# Mutating a minibinder against a bacterial lactoylglutathione lyase

The starting design is a 91-residue minibinder that lies against a predicted bacterial lactoylglutathione lyase, mainly through its own first and fifth strands.

Target: MFDHVGLKVNNLDASRRFYTAALAPLGYVIDSSGSGFGPKDEPALWLYESTDVQGDTHVALRANSRSAVDRFHRDGLKAGGRDHGAPGLRADYSPNYYAAFLLDPDGNNVEAVCFSEGR

Starting binder: SEIKTYDFELSKGYTLTIEKERDLKTGKILWVRVIERAPDGTIVYDKTVYLEEKGLTDPVHAALMIEDGKVHLILADKNGNVVLLLVPYKR

Backbone model:
Amino acid sequence: MFDHVGLKVNNLDASRRFYTAALAPLGYVIDSSGSGFGPKDEPALWLYESTDVQGDTHVALRANSRSAVDRFHRDGLKAGGRDHGAPGLRADYSPNYYAAFLLDPDGNNVEAVCFSEGR
Amino acid sequence: SEIKTYDFELSKGYTLTIEKERDLKTGKILWVRVIERAPDGTIVYDKTVYLEEKGLTDPVHAALMIEDGKVHLILADKNGNVVLLLVPYKR
Repeated sequence: MFDHVGLKVNNLDASRRFYTAALAPLGYVIDSSGSGFGPKDEPALWLYESTDVQGDTHVALRANSRSAVDRFHRDGLKAGGRDHGAPGLRADYSPNYYAAFLLDPDGNNVEAVCFSEGR
Repeated sequence: SEIKTYDFELSKGYTLTIEKERDLKTGKILWVRVIERAPDGTIVYDKTVYLEEKGLTDPVHAALMIEDGKVHLILADKNGNVVLLLVPYKR
């Protein structure tokens, strides 16, 4: 089991702004290094600044409610993300699959997903 | 069919690659491959998951997912089945 995975990013400050806003509704916080995101003291998603970034990967994060998915999308858009799928049911994936998708500043597809019915 | 590849950085210069194949006629995901490489390029983990063997009948979504600070492979089908597989323990 991997405790964390990393994404290459072109601009660490821009990505910090995006992920701080987008992941807060999911209960993730930035760590003391300024580059890790996860539960307090347990960073699981890391940002690695690089000049050679393709921006073509995909990662999902579990949300505990549909409203957390909605806030992920709303707040990430305000913080430099681009819309890649508005919050809603993805019945073509699974009947209770409620998700939203954003492109981060580098074009990586970031998904928040909740499996709960209703709110 | 179409194969998509997703790359991630790991600690100490290791890398993780997720590959998946989708049948373009049916939209079904046939398999997902998880590959970990050492900094010198040596493959240290290579596992292919065939989604039909996990009890999924019409699997149309597969991705790497973070839950509670842990990394999983999420697999979902049209029948309400969602399977989470832990990505193998790193050294």

Backbone hydrogen bonds join binder E9 to target G6, and binder L64 and I66 to target A60 and R62. Binder F8 rests against target V5, L7, H58 and V59, while binder H61 hydrogen-bonds to target Y97 and E111. Several hydrophobic binder residues gather around target M1 and F2.

Every structure and binding effect here comes from computation, not experiment. Mutations are always in the binder, and each round builds on the running best.

## Round 1: L64->E

L64, in the fifth strand, pairs its backbone with target A60. Predicted binding by the L64->E variant falls far behind that of the starting design, which remains the running best.

No reliable bound arrangement emerges. Glutamate can make the same backbone bond, so the likely trouble is a charge placed near hydrophobic target side chains such as V5 and V59.

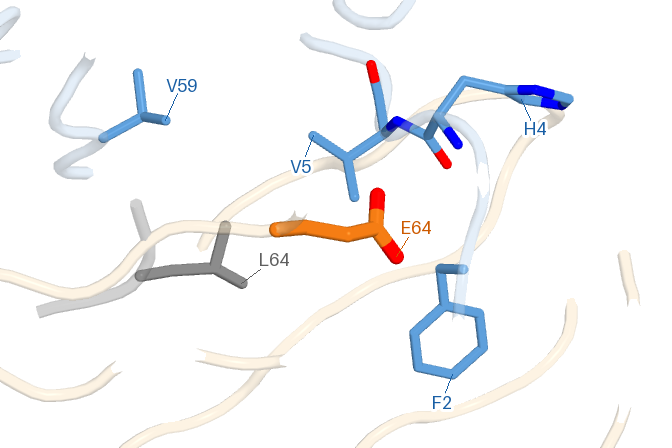
L64->E laid onto the earlier pose near target F2, H4, V5 and V59, with the old side chain gray, the new one orange and target residues blue. In every panel, a dashed line is a polar contact in that particular model; the description keeps to bonds found in a majority of the models.

## Round 2: Y89->E

Y89, in a loop, leans on target M1. With Y89->E, the binder is predicted to be tighter than the running best, and it takes over.

The glutamate finds no lasting partner, but binder S11, V34 and Y45 pick up target H4, F2 and M1, respectively. Removing the ring may let the target's N-terminus settle differently.

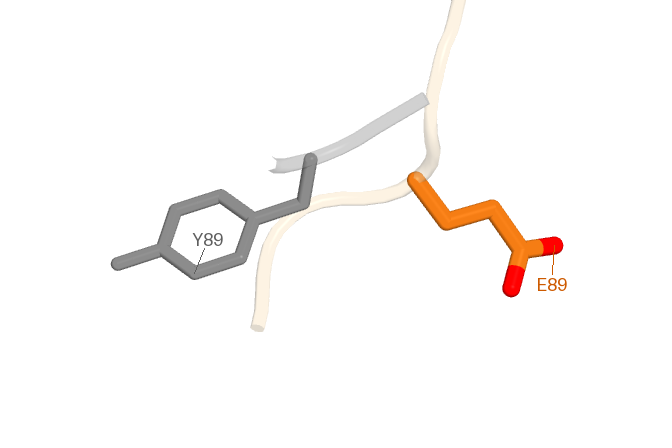
Y89->E, with the old binder laid onto the new pose and no target residue close enough to draw.

## Round 3: H72->Y

H72, in the sixth strand, has no stable contact with the target. The H72->Y substitution is roughly neutral for predicted affinity and is not kept.

Tyrosine does not engage the target either, which probably explains the indifference.

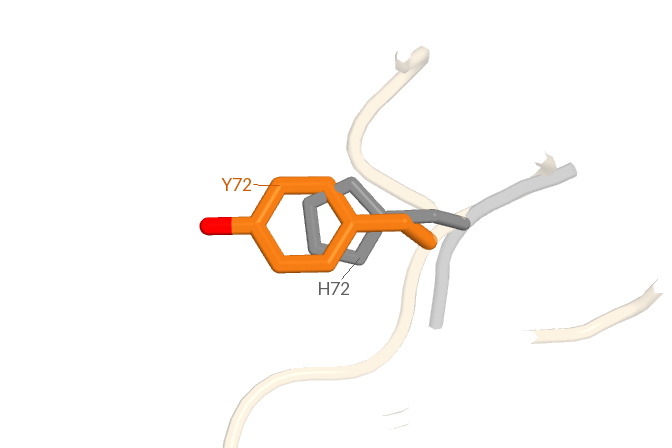
H72->Y, with no target residue near enough to show.

## Round 4: D7->Q, L10->N, L16->I and M65->R

D7 makes a backbone hydrogen bond to target T57. L10 touches target F2 and V5, L16 touches F2, and M65 lies against target A60, L61 and R62. The variant's computed binding trails the running best by a wide margin, and it is dropped.

The model cannot place this binder with confidence. Asparagine removes hydrophobic cover, and arginine could bring a like charge toward target R62, but no single mutation can be blamed.

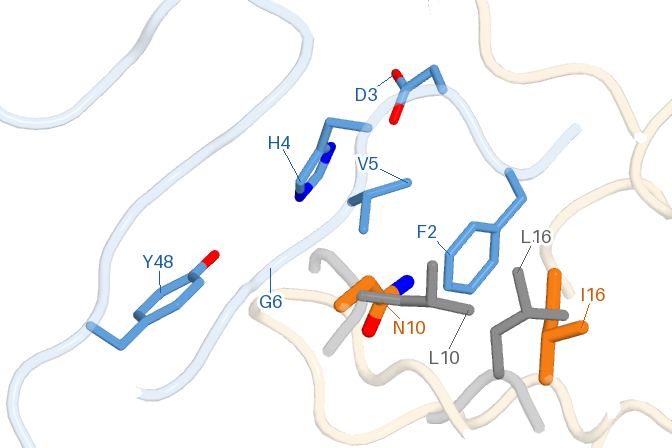
L10->N and L16->I beside target F2, D3, H4, V5, G6 and Y48.

## Round 5: H61->Q, L64->F, P88->L and R91->H

H61 contacts and hydrogen-bonds to target Y93 and Y97, L64 pairs with target A60, P88 touches target M1 and F2, and R91 has no regular partner. Together the mutations give a far looser predicted binder, so the running best stands.

Again the docking is uncertain. Losing the histidine ring between the tyrosines, or crowding position 64, could each contribute.

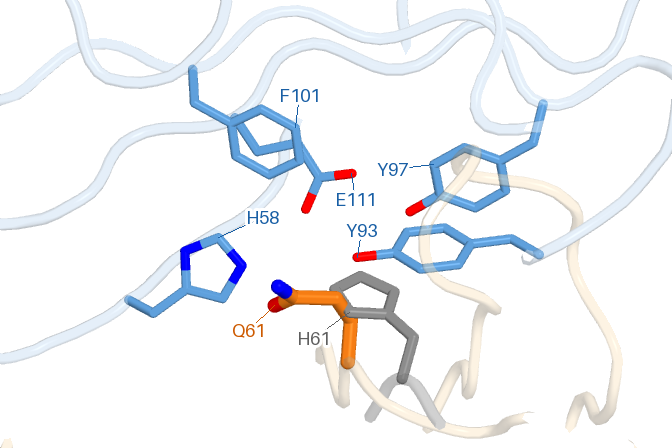
H61->Q laid onto the earlier pose, with target H58, Y93, Y97, F101 and E111.

## Round 6: Y45->W

Y45, in the fourth strand, touches target M1 and F2. The Y45->W substitution reduces predicted affinity and is set aside.

Tryptophan holds neither residue, and binder V34 also loses target F2. The larger ring probably fits poorly beside the target's N-terminus.

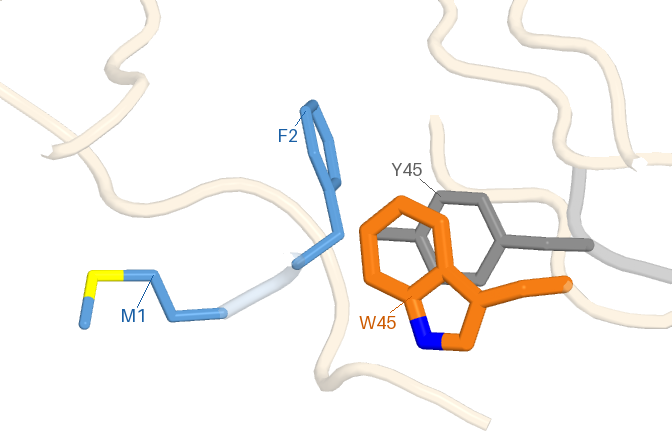
Y45->W next to target M1 and F2.

## Round 7: E67->A and V82->P

E67 forms a salt bridge with target R62, and V82, in a loop, only grazes target S94, Y97 and F115. Modelled binding by this variant surpasses that of the running best, and both mutations carry forward.

Alanine still touches target R62, while proline settles against target S94 and F115. Binder H61 regains its hydrogen bond to target E111, and binder L64 reaches target V5. Proline may steady the loop, though this round cannot divide the credit.

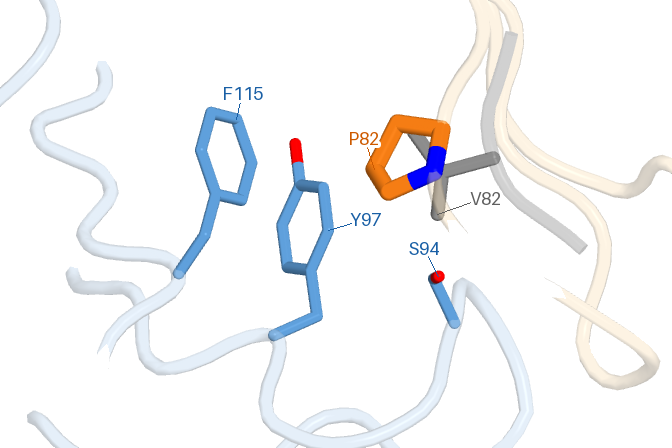
V82->P with target S94, Y97 and F115.

## Round 8: L86->E

L86, in the seventh strand, touches target M1. L86->E yields a much looser predicted binder than the running best and is discarded.

Glutamate loses the methionine, and the bond from binder D7 to target T57 disappears too. A charge here may disturb the binder's own hydrophobic packing as well as the interface.

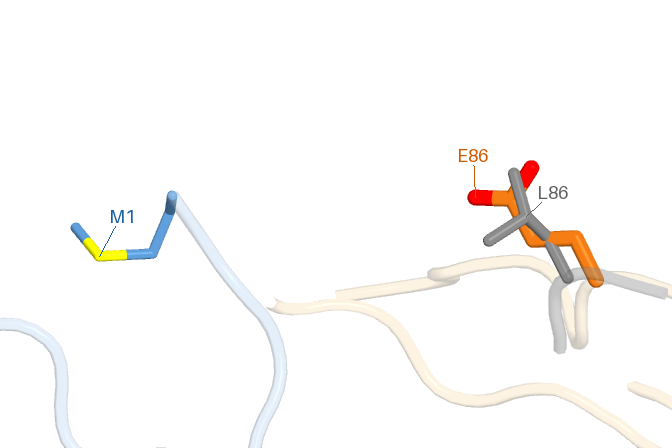
L86->E beside target M1.

## Round 9: D7->E

D7, in the first strand, makes its backbone hydrogen bond to target T57. The D7->E substitution sharply lowers computed affinity, so aspartate stays.

Glutamate makes no lasting contact, binder F8 loses target H58, and binder D68 loses a salt bridge to target R62. The charge is unchanged, so the extra length seems to matter, perhaps by shifting how the strand sits.

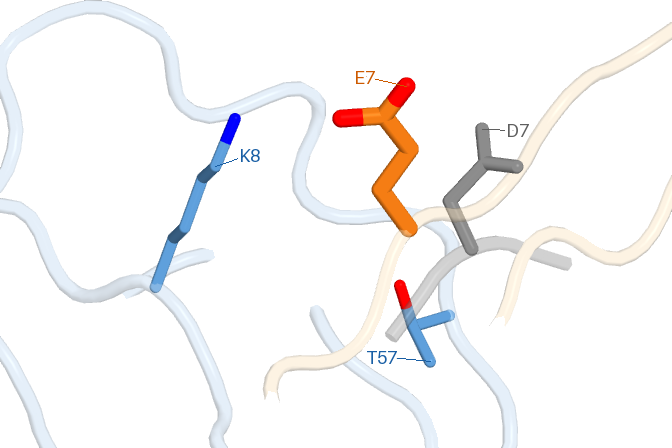
D7->E near target K8 and T57.

## Round 10: L16->M, E52->K, H72->Y and V87->I

L16 and V87 both touch target F2, with V87 also pairing backbones with it. E52 and H72 have no steady partners. Predicted binding exceeds that of the running best, and the whole set is kept.

None of the new residues holds a contact with the target, so the interface does not explain the gain. H72->Y alone was neutral earlier, and the others are not tested singly. Gripping target F2 from these positions appears dispensable.

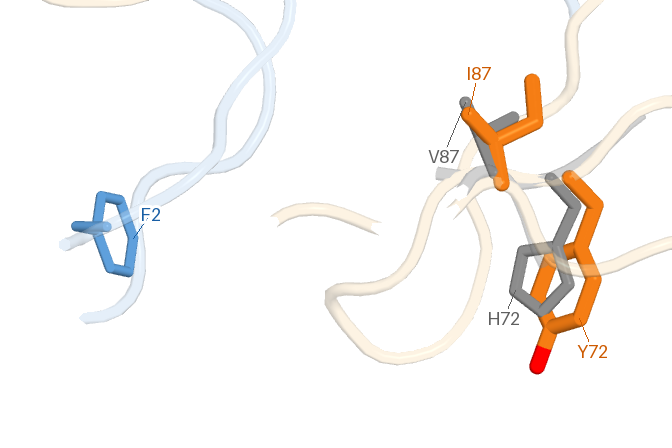
V87->I and H72->Y, with target F2.

## Round 11: E89->Y

E89 now lies against target D3, an apparently awkward meeting of like charges. Restoring tyrosine with E89->Y gives a looser predicted binder, and glutamate is retained.

The ring touches target D3 and H4 and removes the charge pair, so local contacts do not account for the loss. The result does agree with round 2, in a different background.

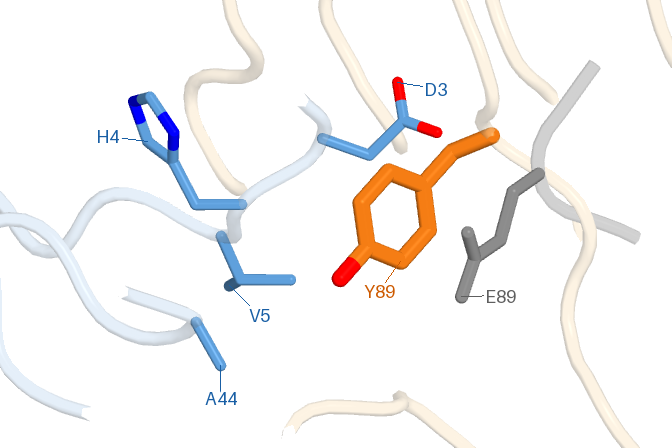
E89->Y among target D3, H4, V5 and A44.

## Round 12: M16->L, V71->M, P82->V and E89->Y

M16 has no regular target contact, V71 touches target V5, P82 touches target S94 and F115, and E89 adjoins target D3. These substitutions greatly reduce modelled affinity and are all rejected.

M71 and Y89 keep the same partners, but V82 loses target S94, and binder I66 loses target A44 and L45. E89->Y is unfavorable alone; the further drop suggests a cost among the other mutations.

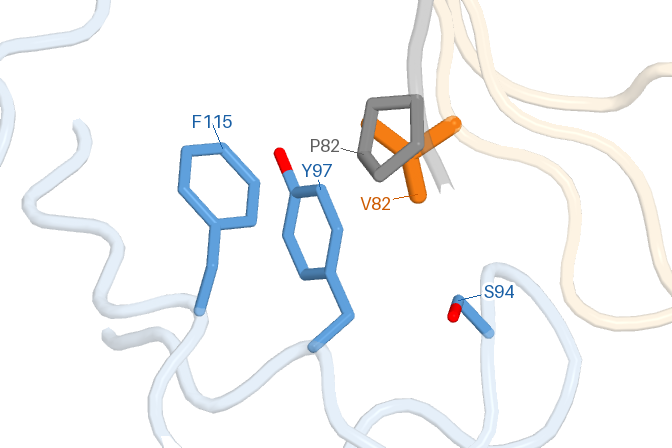
P82->V with target S94, Y97 and F115.

## Round 13: Y6->F

Y6, in the first strand, rests against target T57 and H58. Computed binding by the Y6->F variant trails that of the running best, so tyrosine remains.

Phenylalanine keeps the same contacts, leaving the loss unexplained. The hydroxyl may simply suit these polar surroundings.

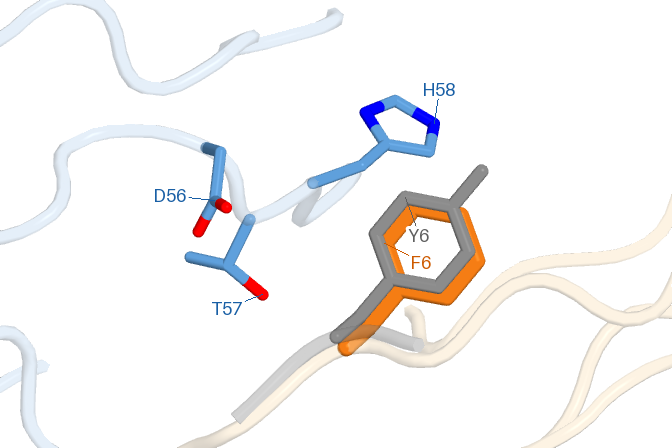
Y6->F beside target D56, T57 and H58.

## Round 14: A67->E

A67 touches target R62. With A67->E, the binder is predicted to be looser than the running best, and alanine is kept.

Glutamate restores the original salt bridge, but target R62 loses both its salt bridge to binder D68 and its backbone bond to binder I66. The new ion pair apparently displaces better interactions. This isolates one mutation from round 7 and supports alanine in its own right.

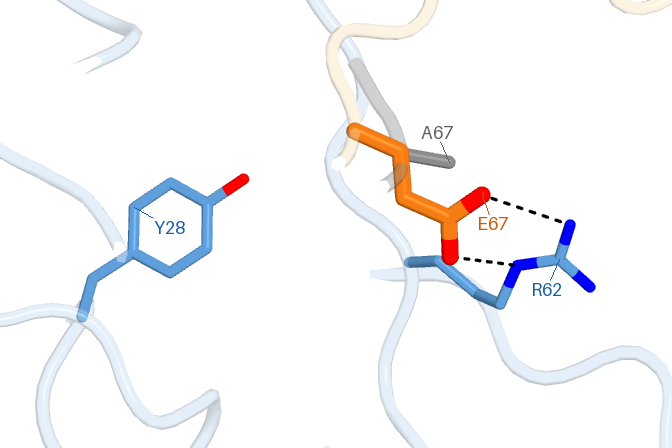
A67->E with target Y28 and R62.

## Round 15: F8->Y and E9->A

F8 contacts target V5, L7, T57 and H58. E9 pairs with target G6, touches Y48 and forms a salt bridge with target K8. The two substitutions cut predicted affinity steeply and are not adopted.

Y8 gains hydrogen bonds to target T57 and the H58 backbone but loses L7. A9 keeps the backbone pairing and gives up the salt bridge. Either loss could outweigh the new bonds.

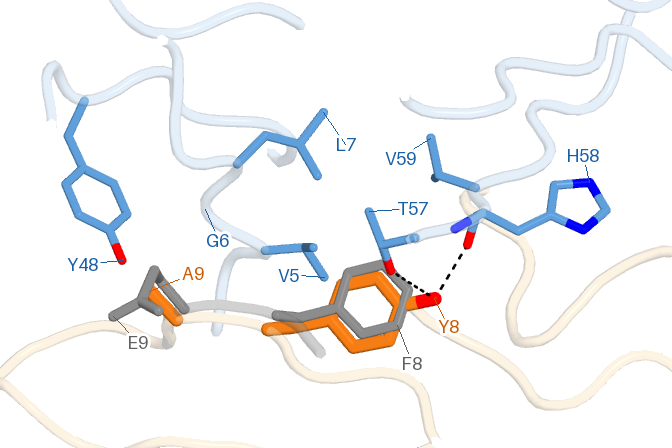
F8->Y and E9->A amid target V5, G6, L7, Y48, T57, H58 and V59.

## Round 16: S11->R, A67->Y, K78->R and E89->I

S11 brushes target F2, D3 and H4, and A67 touches target R62. K78 contacts target D92 and pairs backbones with it, while E89 adjoins target D3. Predicted binding falls far short of the running best, which is unchanged.

No dependable complex is found. Added bulk at positions 11 and 67 is a plausible cause, but the effects cannot be separated.

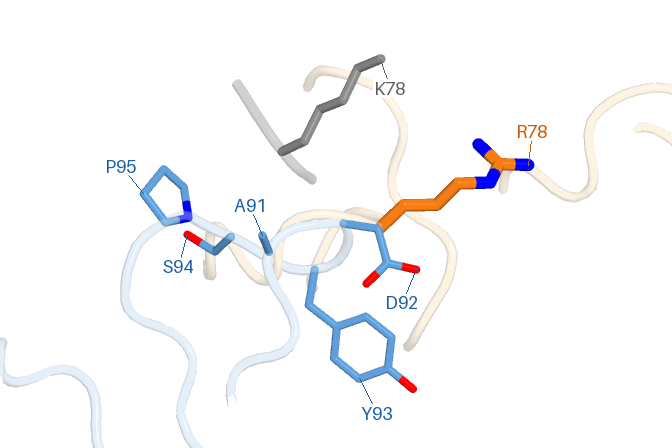
K78->R laid onto the earlier pose, with target A91, D92, Y93, S94 and P95.

## What the target wants

The overall best is the round 10 design, carrying L16->M, E52->K, E67->A, H72->Y, V82->P, V87->I and Y89->E. Its interface is modelled with confidence, and its predicted binding is far better than at the start.

Final binder: SEIKTYDFELSKGYTMTIEKERDLKTGKILWVRVIERAPDGTIVYDKTVYLKEKGLTDPVHAALMIADGKVYLILADKNGNPVLLLIPEKR

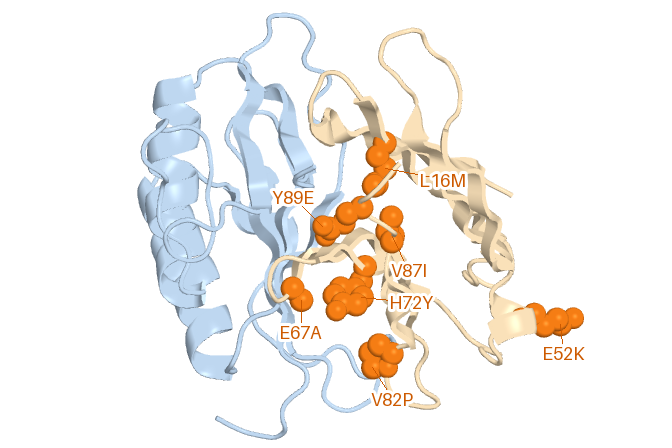
The final complex, with the target pale blue, the binder pale orange and side chains that differ from the start as orange spheres.

The predictions favor preserving backbone pairing with target G6, A60 and R62, backed by hydrophobic side chains. Binder F8, L64, I66 and V71 cover the patch around target V5, L7, L45 and V59, while M65, I74 and P82 meet target F115. Polar contacts complete the interface: binder E9 with target K8, H61 with target Y97 and E111, and D68 with target R62. Several of these are never tested alone.

Single mutations support tyrosine at binder position 6, the short aspartate at 7, a small alanine at 67 and glutamate over tyrosine at 89. The predictions argue against negative charge at 64 or 86, tryptophan at 45, and any added salt bridge or hydrogen bond that comes at the expense of existing strand pairing or packing.